# Tuning a nanobody against a bacterial DJ-1 family protein

The surface this nanobody covers is a patch built mostly from loops, with helices and strands at its edges. It mixes small nonpolar side chains with aromatic rings and polar groups, and it belongs to a bacterial DJ-1 family protein.

Target sequence: MPTALVILANGFEDIEAMTIIDILRRGDIDVTVAGLESLSITSAHNTTISVTETLADNHDEIFDTVILPGGEPGTTHLENSREVETVIKNHHAQGKLIAAICAAPRVLDKIGIISGKRATSYPAFKEAMTSCNYSEEAVVVDDNLITSRGPATAHQFAFAILENLNSITKVNELKEAMLYNA

Starting nanobody: EVQLQASGGGFVQPGGSLRLSCAASGYTLKYLGMGWFRQAPGKEREFVSAISAEALDKTYYADSVKGRFTISRDNSKNTVYLQMNSLRAEDTATYYCAPGWTLYQPELEEFYVYWGQGTQVTVSS

Modelled complex:
């Protein structure tokens, strides 16, 4: 069973985070949801969720992918975390899939792992994406990097991650079961 | 890098007017909100006004400034303005702007980050 780490900070984007977790778990991915600093994380729209692990509990573990949902102030908290930087760099160095959506792709640009790669973000952060070949497609896949644009592209983003970790057959089965194309 | 530059403060007599500006770089204002807060010496920072992303077309005001202050944007300059009319002594404060990514409860400062340098407004006879 492939493994995924989803890192949640206070101010995470509700639709993006839940869609990623839900779709990947339905797709037989072993998803660890880690709070950046706390087991109680409040979304950008003031919904509080409980998780069982923090990033510190998982900082030495290597996952098949690390995934950053967007949202503000959630992305700013991720951007300012040395521990997030270390985890992303360690996974990048090992050729693991790194995925980020909405505001979060700018974190990868700041870390310095997307130079020359195709990537996207929420339109507001295009100017912050200075090192990549910026695209405005809903989901951009470049080798071990998957990026996407915002809450309304979260399903497409999660399915792209699932295809990478599993198969297009699994994605198509799940789309039918979830009424994605209904 | 996201950066905000607040400007336009100064000294003004009661009943006077000022226009504050908040220029953004590192992000495109059209797609985001922005909020104004103020802090008088010895007081907590308080909400003044906020404006949503262009598509949502919403403005918000603290009760103490409604009818006197008007928030607006110029996306071509990536700048938000706060027009302050009928100024009073109690409007004396340092004014701060910050991007507001979601405006669920625009008065709550924990939803704002990247606090720029403030600009001083002093209303005195």
């Amino acid at each position: 069973m492939p493994t995924a780490l989803v890192i949640l900070a206070n101010g995470f984007e509700d639709i993006e985070a839940m869609t990623i977790i839900d779709i990947l778990r339905r797709g037989d991915i072993d998803v660890t949801v880690a709070g950046l600093e706390s087991l109680s994380i409040t979304s950008a729209h003031n919904t509080t969720i409980s998780v069982t692990e923090t990033l510190a509990d998982n900082h030495d573990e290597i996952f098949d992918t690390v995934i950053l949902p967007g949202g503000e102030p959630g992305t700013t908290h991720l951007e300012n975390s040395r521990e997030v930087e270390t985890v992303i760099k360690n996974h990048h160095a090992q050729g693991k899939l790194i995925a980020a959506i909405c505001a979060a792709p700018r974190v990868l640009d700041k870390i310095g792992i997307i130079s020359g790669k195709r990537a996207t973000s929420y339109p507001a952060f295009k100017e912050a994406m200075t090192s990549c070949n910026y695209s405005e497609e809903a989901v951009v896949v470049d080798d071990n990097l998957i990026t996407s644009r915002g809450p309304a592209t979260a399903h497409q983003f999660a399915f792209a991650i699932l295809e990478n970790l599993n198969s297009i057959t699994k994605v198509n089965e799940l789309k039918e079961a979830m009424l994605y194309n209904a | 890098e996201v950066q905000l530059q607040a400007s336009g403060g100064g000294f003004v007599q009661p009943g006077g007017s000022l226009r504050l500006s908040c220029a953004a770089s590192g992000y495109t204002l059209k797609y985001l909100g922005m909020g104004w807060f103020r802090q008088a010496p010895g007081k907590e920072r308080e909400f003044v006004s906020a404006i949503s992303a262009e598509a949502l077309d919403k403005t918000y005001y603290a009760d103490s400034v409604k009818g006197r202050f008007t928030i607006s944007r110029d996306n071509s300059k990536n700048t938000v303005y706060l027009q302050m009319n009928s100024l009073r002594a109690e409007d004396t404060a340092t004014y701060y702007c910050a991007p507001g990514w979601t405006l669920y409860q625009p008065e709550l400062e924990e939803f704002y980050v990247y606090w720029g340098q403030g600009t001083q407004v002093t209303v005195s006879s």

All structures and binding outcomes here are computational estimates, and none has been measured. Numbering runs sequentially along each chain, without an antibody numbering scheme.

At the start, the binder's CDR1 loop lies against target residues Y122 to F125. CDR3 reaches target A44 to N46, E72, P73, T76, E79 and F125. Each variant makes one or two swaps in the parent, meaning the best design so far.

## 1. What does Y to I at position 31 do?

Result: Predicted affinity decreases sharply. In CDR1, the parent's Y31 packs against target P123 and A124 and has a backbone hydrogen bond with target Y122. The variant cannot be placed reliably, perhaps because branched isoleucine lacks the ring's broad face.

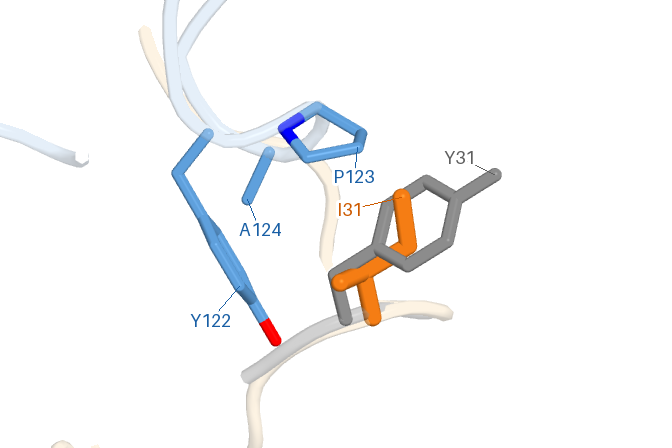
Y to I at position 31 near target Y122, P123 and A124, with the old side chain gray, the new one orange and target residues blue. Dashes in these pictures mark polar contacts in a single prediction; the text follows the consensus of the predictions, so the two can differ.

## 2. How about L to M at position 32 with W to R at position 101?

Result: The pair ranks far lower. Binder L32 in CDR1 rests on target A124 and F125, while W101 in CDR3 meets target E72 and F125. No dependable binding geometry emerges, and the two swaps' effects cannot be separated here.

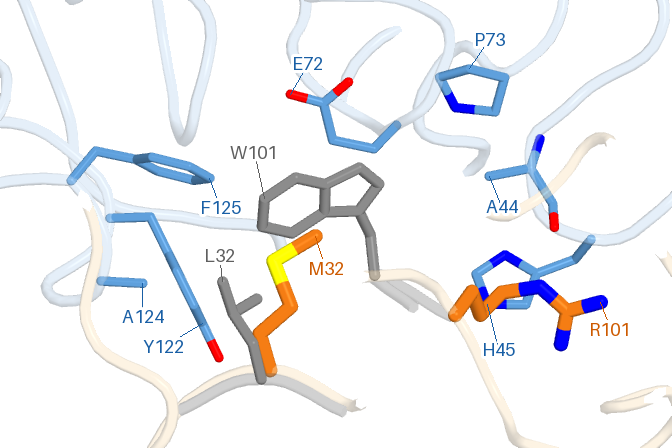
L to M at position 32 and W to R at position 101, overlaid on the parent's pose near target E72, A124 and F125.

## 3. What happens with W to F at position 101?

Result: This variant is expected to be a weaker binder. Its placement is uncertain, so the fate of tryptophan's contacts with target E72 and F125 is unknown. Keeping an aromatic ring is apparently not enough.

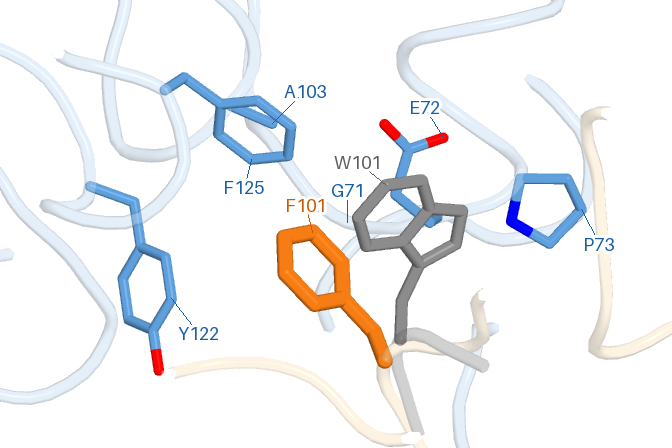
W to F at position 101, beside target E72, Y122 and F125.

## 4. How does Y to W at position 31 fare?

Result: Predicted affinity is about unchanged, and the parent stays. Tryptophan preserves the backbone hydrogen bond and the packing on target P123 and A124. Both it and binder W101 now also pack against target Y122. Beside the isoleucine result, this suggests that a flat ring matters at 31, while a larger one adds little.

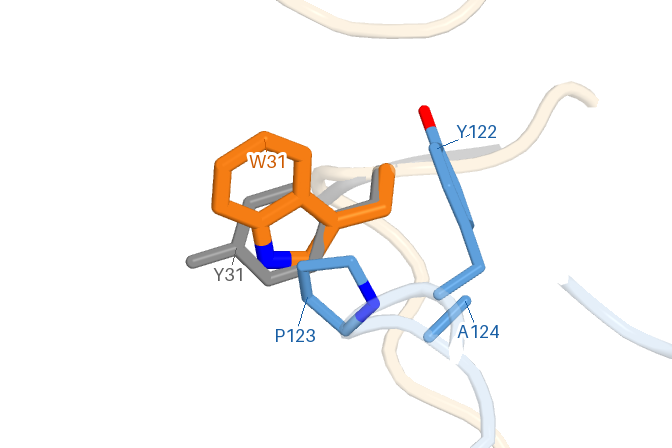
Y to W at position 31, next to target Y122, P123 and A124.

## 5. What about Y to I at position 31 with Y to D at position 114?

Result: The variant comes out far behind in the prediction. In CDR3, the parent's Y114 leans on target T76 and hydrogen-bonds to target E79. Aspartate might repel that glutamate, but the variant has no reliable placement, and isoleucine at 31 causes a large drop by itself.

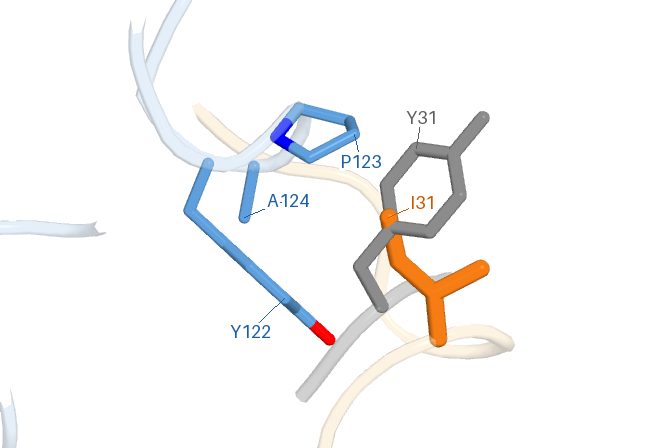
Y to I at position 31, one of the two swaps, near target Y122, P123 and A124.

## 6. What does G to K at position 26 bring?

Result: It ranks higher and becomes the parent. Like glycine, this CDR1 lysine only grazes target A124 and A128, and it also brushes target E127. Elsewhere, binder Y27 gains a hydrogen bond to target R106 and binder T102 gains one to the backbone of target A44, while binder L32 loses its packing on target F125. The benefit may come from the loops settling differently, since no salt bridge to E127 appears.

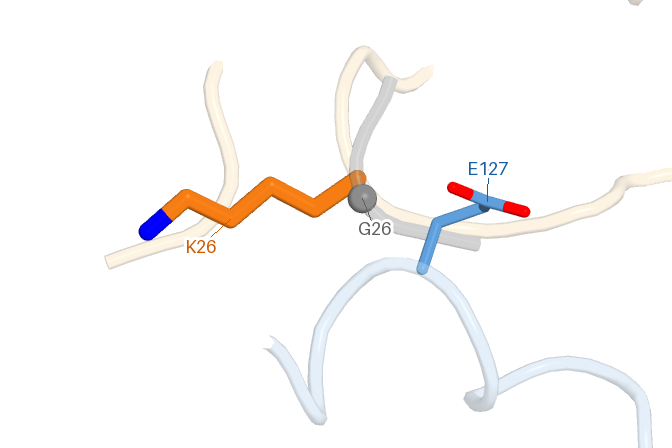
G to K at position 26, shown with target E127.

## 7. How does Y to R at position 114 compare?

Result: The prediction is essentially level, so Y114 remains. Arginine trades tyrosine's packing on target T76 and hydrogen bond to target E79 for a salt bridge with E79. It also puts positive charge near target R106, which may cancel the attraction.

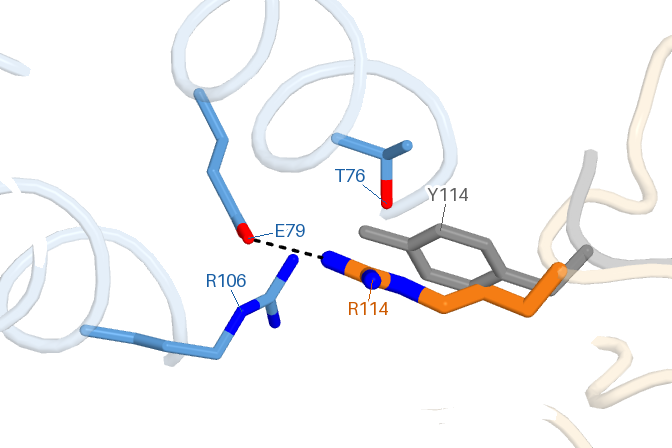
Y to R at position 114, among target T76, E79 and R106.

## 8. What follows from Y to V at position 31 with Y to D at position 104?

Result: A much weaker binder is expected. The swaps remove one ring lying on target Y122 to A124 and another, in CDR3, lying on target H45 and N46. The variant has no trustworthy placement. Valine resembles the isoleucine tried at 31, but either swap could be responsible.

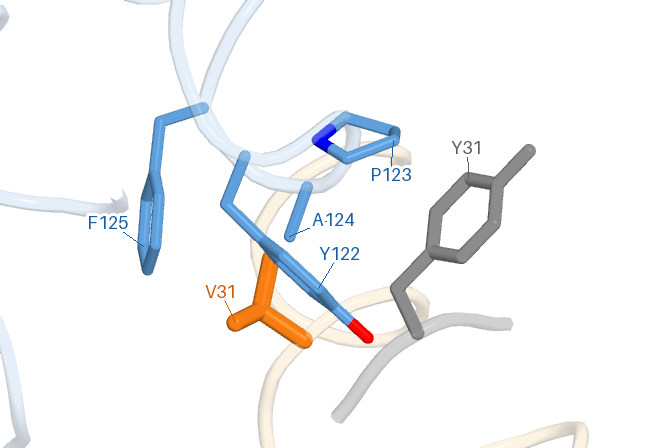
Y to V at position 31, one of the two swaps, overlaid on the parent's pose near target Y122 to F125.

## 9. What does L to M at position 32 do alone?

Result: Predicted affinity decreases. Leucine packs against target A124, whereas methionine makes no consistent contact. Both are hydrophobic, so the difference probably lies in shape and flexibility.

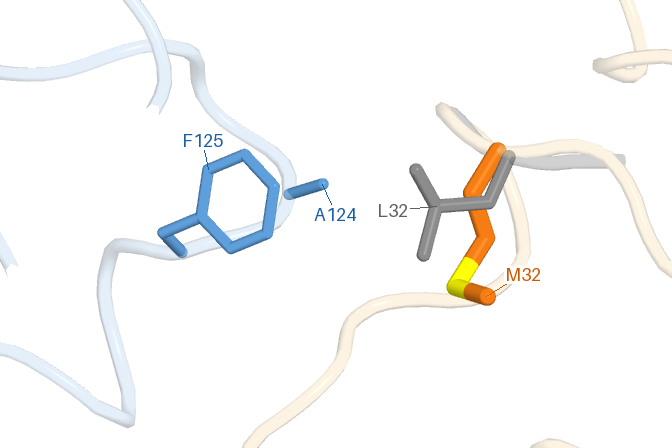
L to M at position 32, near target A124 and F125.

## 10. What happens with V to G at position 113?

Result: The variant comes out ahead in the prediction and is the new parent. This CDR3 valine packs against target P73 and T76, while glycine merely skims them and target E72. Binder Y114 also loses its hydrogen bond to target E79.

In exchange, binder K26 now packs on target A128, binder L32 on target F125, and binder W101 on target C102. Removing the side chain may let both loops seat more closely.

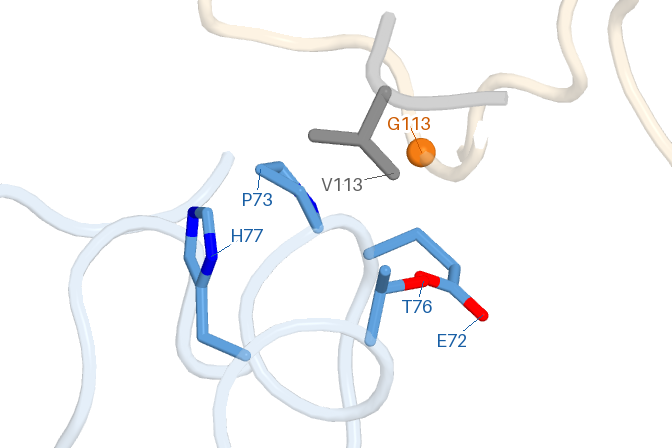
V to G at position 113, facing target E72, P73 and T76.

## 11. How about M to V at position 34 with W to L at position 101?

Result: Predicted affinity increases, and both swaps carry forward. Position 34 in CDR1 has no lasting target contact before or after. At 101, tryptophan in this parent packs against target E13, E72, C102, Y122 and P151, while leucine sits against target G71, E72, Y122 and F125.

Leucine may fit this spot better, although valine could act indirectly on the loop. Neither is tested alone, so the credit stays with the pair.

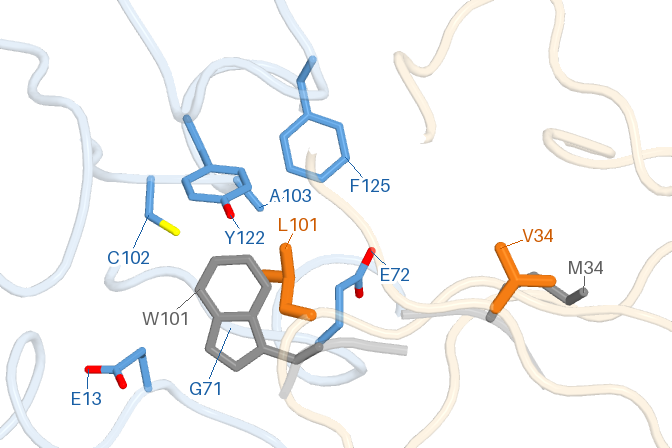
W to L at position 101 and M to V at position 34, with target G71, E72, Y122 and F125.

## 12. What does Y to N at position 104 change?

Result: It ranks lower than the parent. Tyrosine packs against target H45 and N46, which the shorter asparagine only brushes. Binder L101 also loses its packing on target F125, and binder F111 on target A44, suggesting that the ring helps position the rest of CDR3.

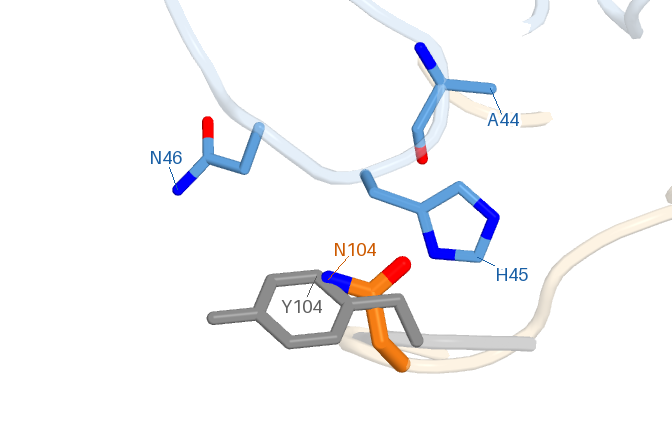
Y to N at position 104, beside target A44, H45 and N46.

## 13. How does T to S at position 102 fare?

Result: Predicted affinity holds about steady, and the parent is kept. Both hydroxyl-bearing residues hydrogen-bond to target H45 and pack against it, so threonine's methyl group seems dispensable.

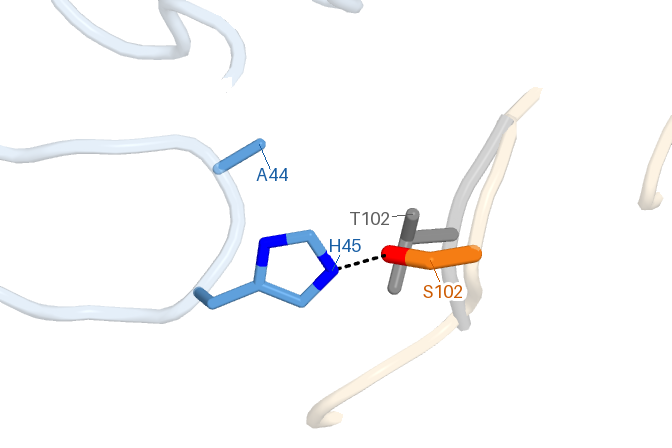
T to S at position 102, near target A44 and H45.

## 14. What about Y to F at position 27 with L to R at position 32?

Result: This pair ranks much lower. Phenylalanine lacks the hydroxyl that probably links binder Y27 to target R106, and arginine puts a charge where leucine meets nonpolar target A124 and F125. Either could hurt, and the variant's placement is too uncertain to say which.

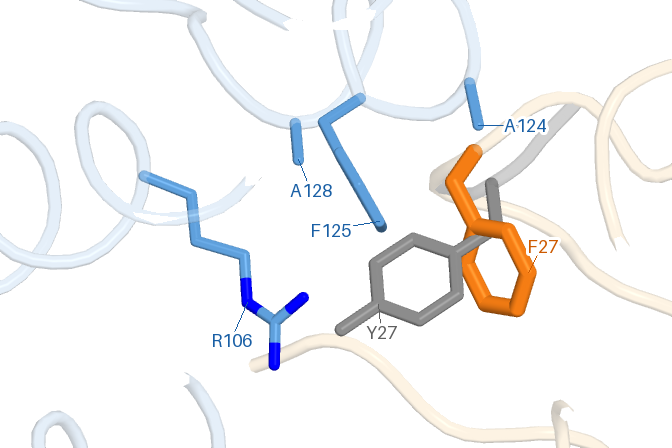
Y to F at position 27, one of the two swaps, overlaid on the parent's pose near target R106, F125 and A128.

## 15. What does L to I at position 32 do?

Result: The variant is expected to bind more weakly. Leucine's packing on target A124 and F125 dwindles to glancing contact. Isoleucine is the same size but branches closer to the backbone, so, as with methionine, shape seems to matter.

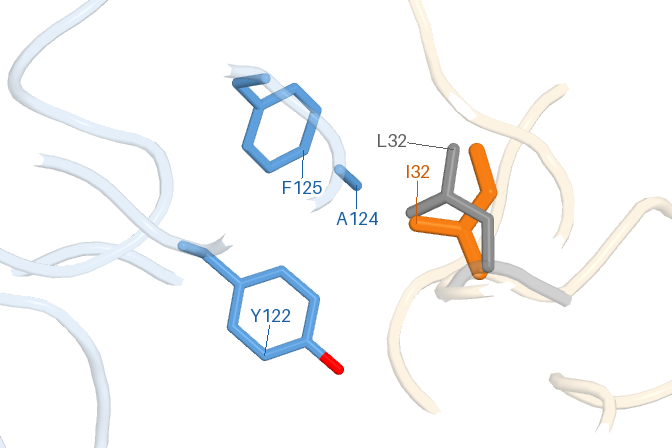
L to I at position 32, next to target Y122, A124 and F125.

## 16. What happens with Q to T at position 105?

Result: It ranks about the same, leaving the parent in place. This CDR3 glutamine hydrogen-bonds to target N46, while the shorter threonine makes no regular contact. That bond appears to contribute little.

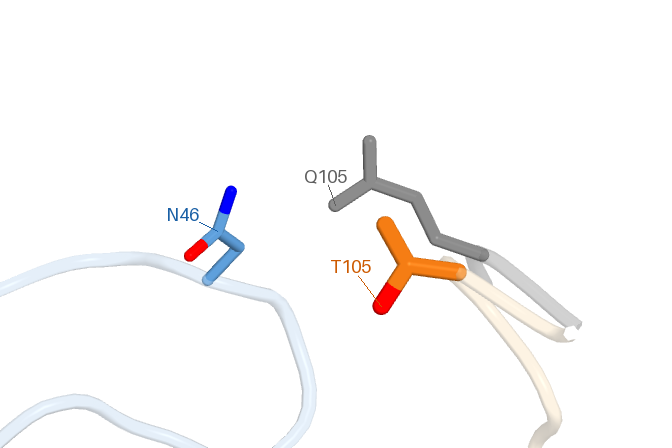
Q to T at position 105, shown with target N46.

## 17. How does Y to R at position 104 compare?

Result: Predicted affinity decreases steeply. Arginine gives up the ring's packing on target H45 and N46 and just grazes H45. Binder L101 again loses its packing on target F125. Together with the asparagine result, this suggests that the site prefers a ring to a polar side chain, whether short or long.

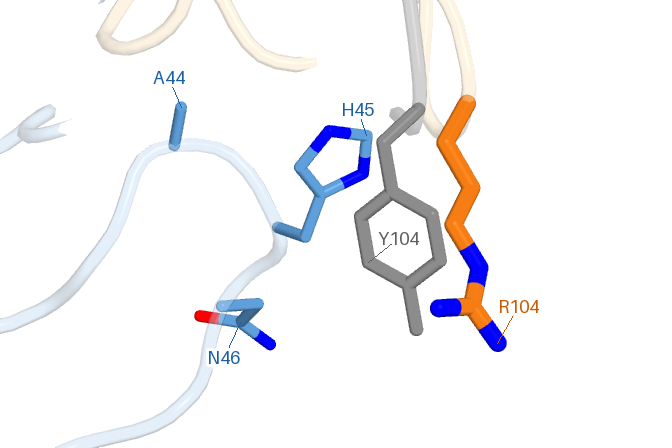
Y to R at position 104, near target A44, H45 and N46.

## 18. What does T to D at position 102 change?

Result: The prediction barely moves, and threonine stays. Aspartate keeps the hydrogen bond and packing with target H45, although binder L101 loses its packing on target F125. That loss alone therefore seems insufficient to explain the drops at 104.

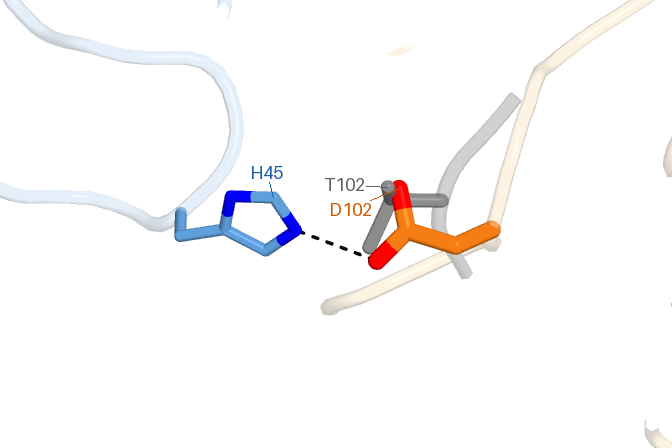
T to D at position 102, beside target H45.

## What this target wants

The best design is variant 11, which carries G to K at position 26, M to V at position 34, W to L at position 101 and V to G at position 113. It is expected to be a much stronger binder than the start, with moderate confidence in its modelled interface.

Final nanobody: EVQLQASGGGFVQPGGSLRLSCAASKYTLKYLGVGWFRQAPGKEREFVSAISAEALDKTYYADSVKGRFTISRDNSKNTVYLQMNSLRAEDTATYYCAPGLTLYQPELEEFYGYWGQGTQVTVSS

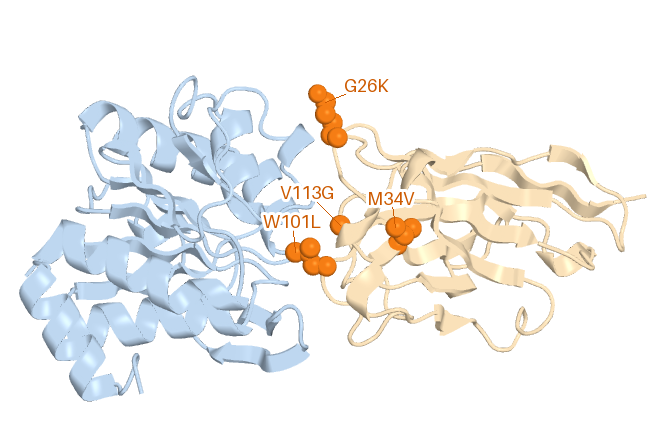
The final complex, with the target pale blue, the binder pale orange and side chains that differ from the start as orange spheres.

In CDR1, the predictions favor an aromatic ring at binder position 31 and leucine at 32, covering target Y122 to F125. They also favor lysine over glycine at 26. Binder K26 and T28 form backbone hydrogen bonds with target A128 and A124 respectively, while binder Y27 reaches target R106, though its role is never isolated.

In CDR3, they favor tyrosine at 104 against target H45 and N46, glycine at 113, and leucine at 101 when paired with valine at 34. Binder position 102 accepts several small side chains that hydrogen-bond to target H45, and 105 and 114 each tolerate the single swap tried there.

The swaps to avoid, by these predictions, are isoleucine at 31, methionine or isoleucine at 32, phenylalanine at 101, and asparagine or arginine at 104. Overall, the modelled interface seems to reward well-fitted shapes more than extra bulk or an added salt bridge.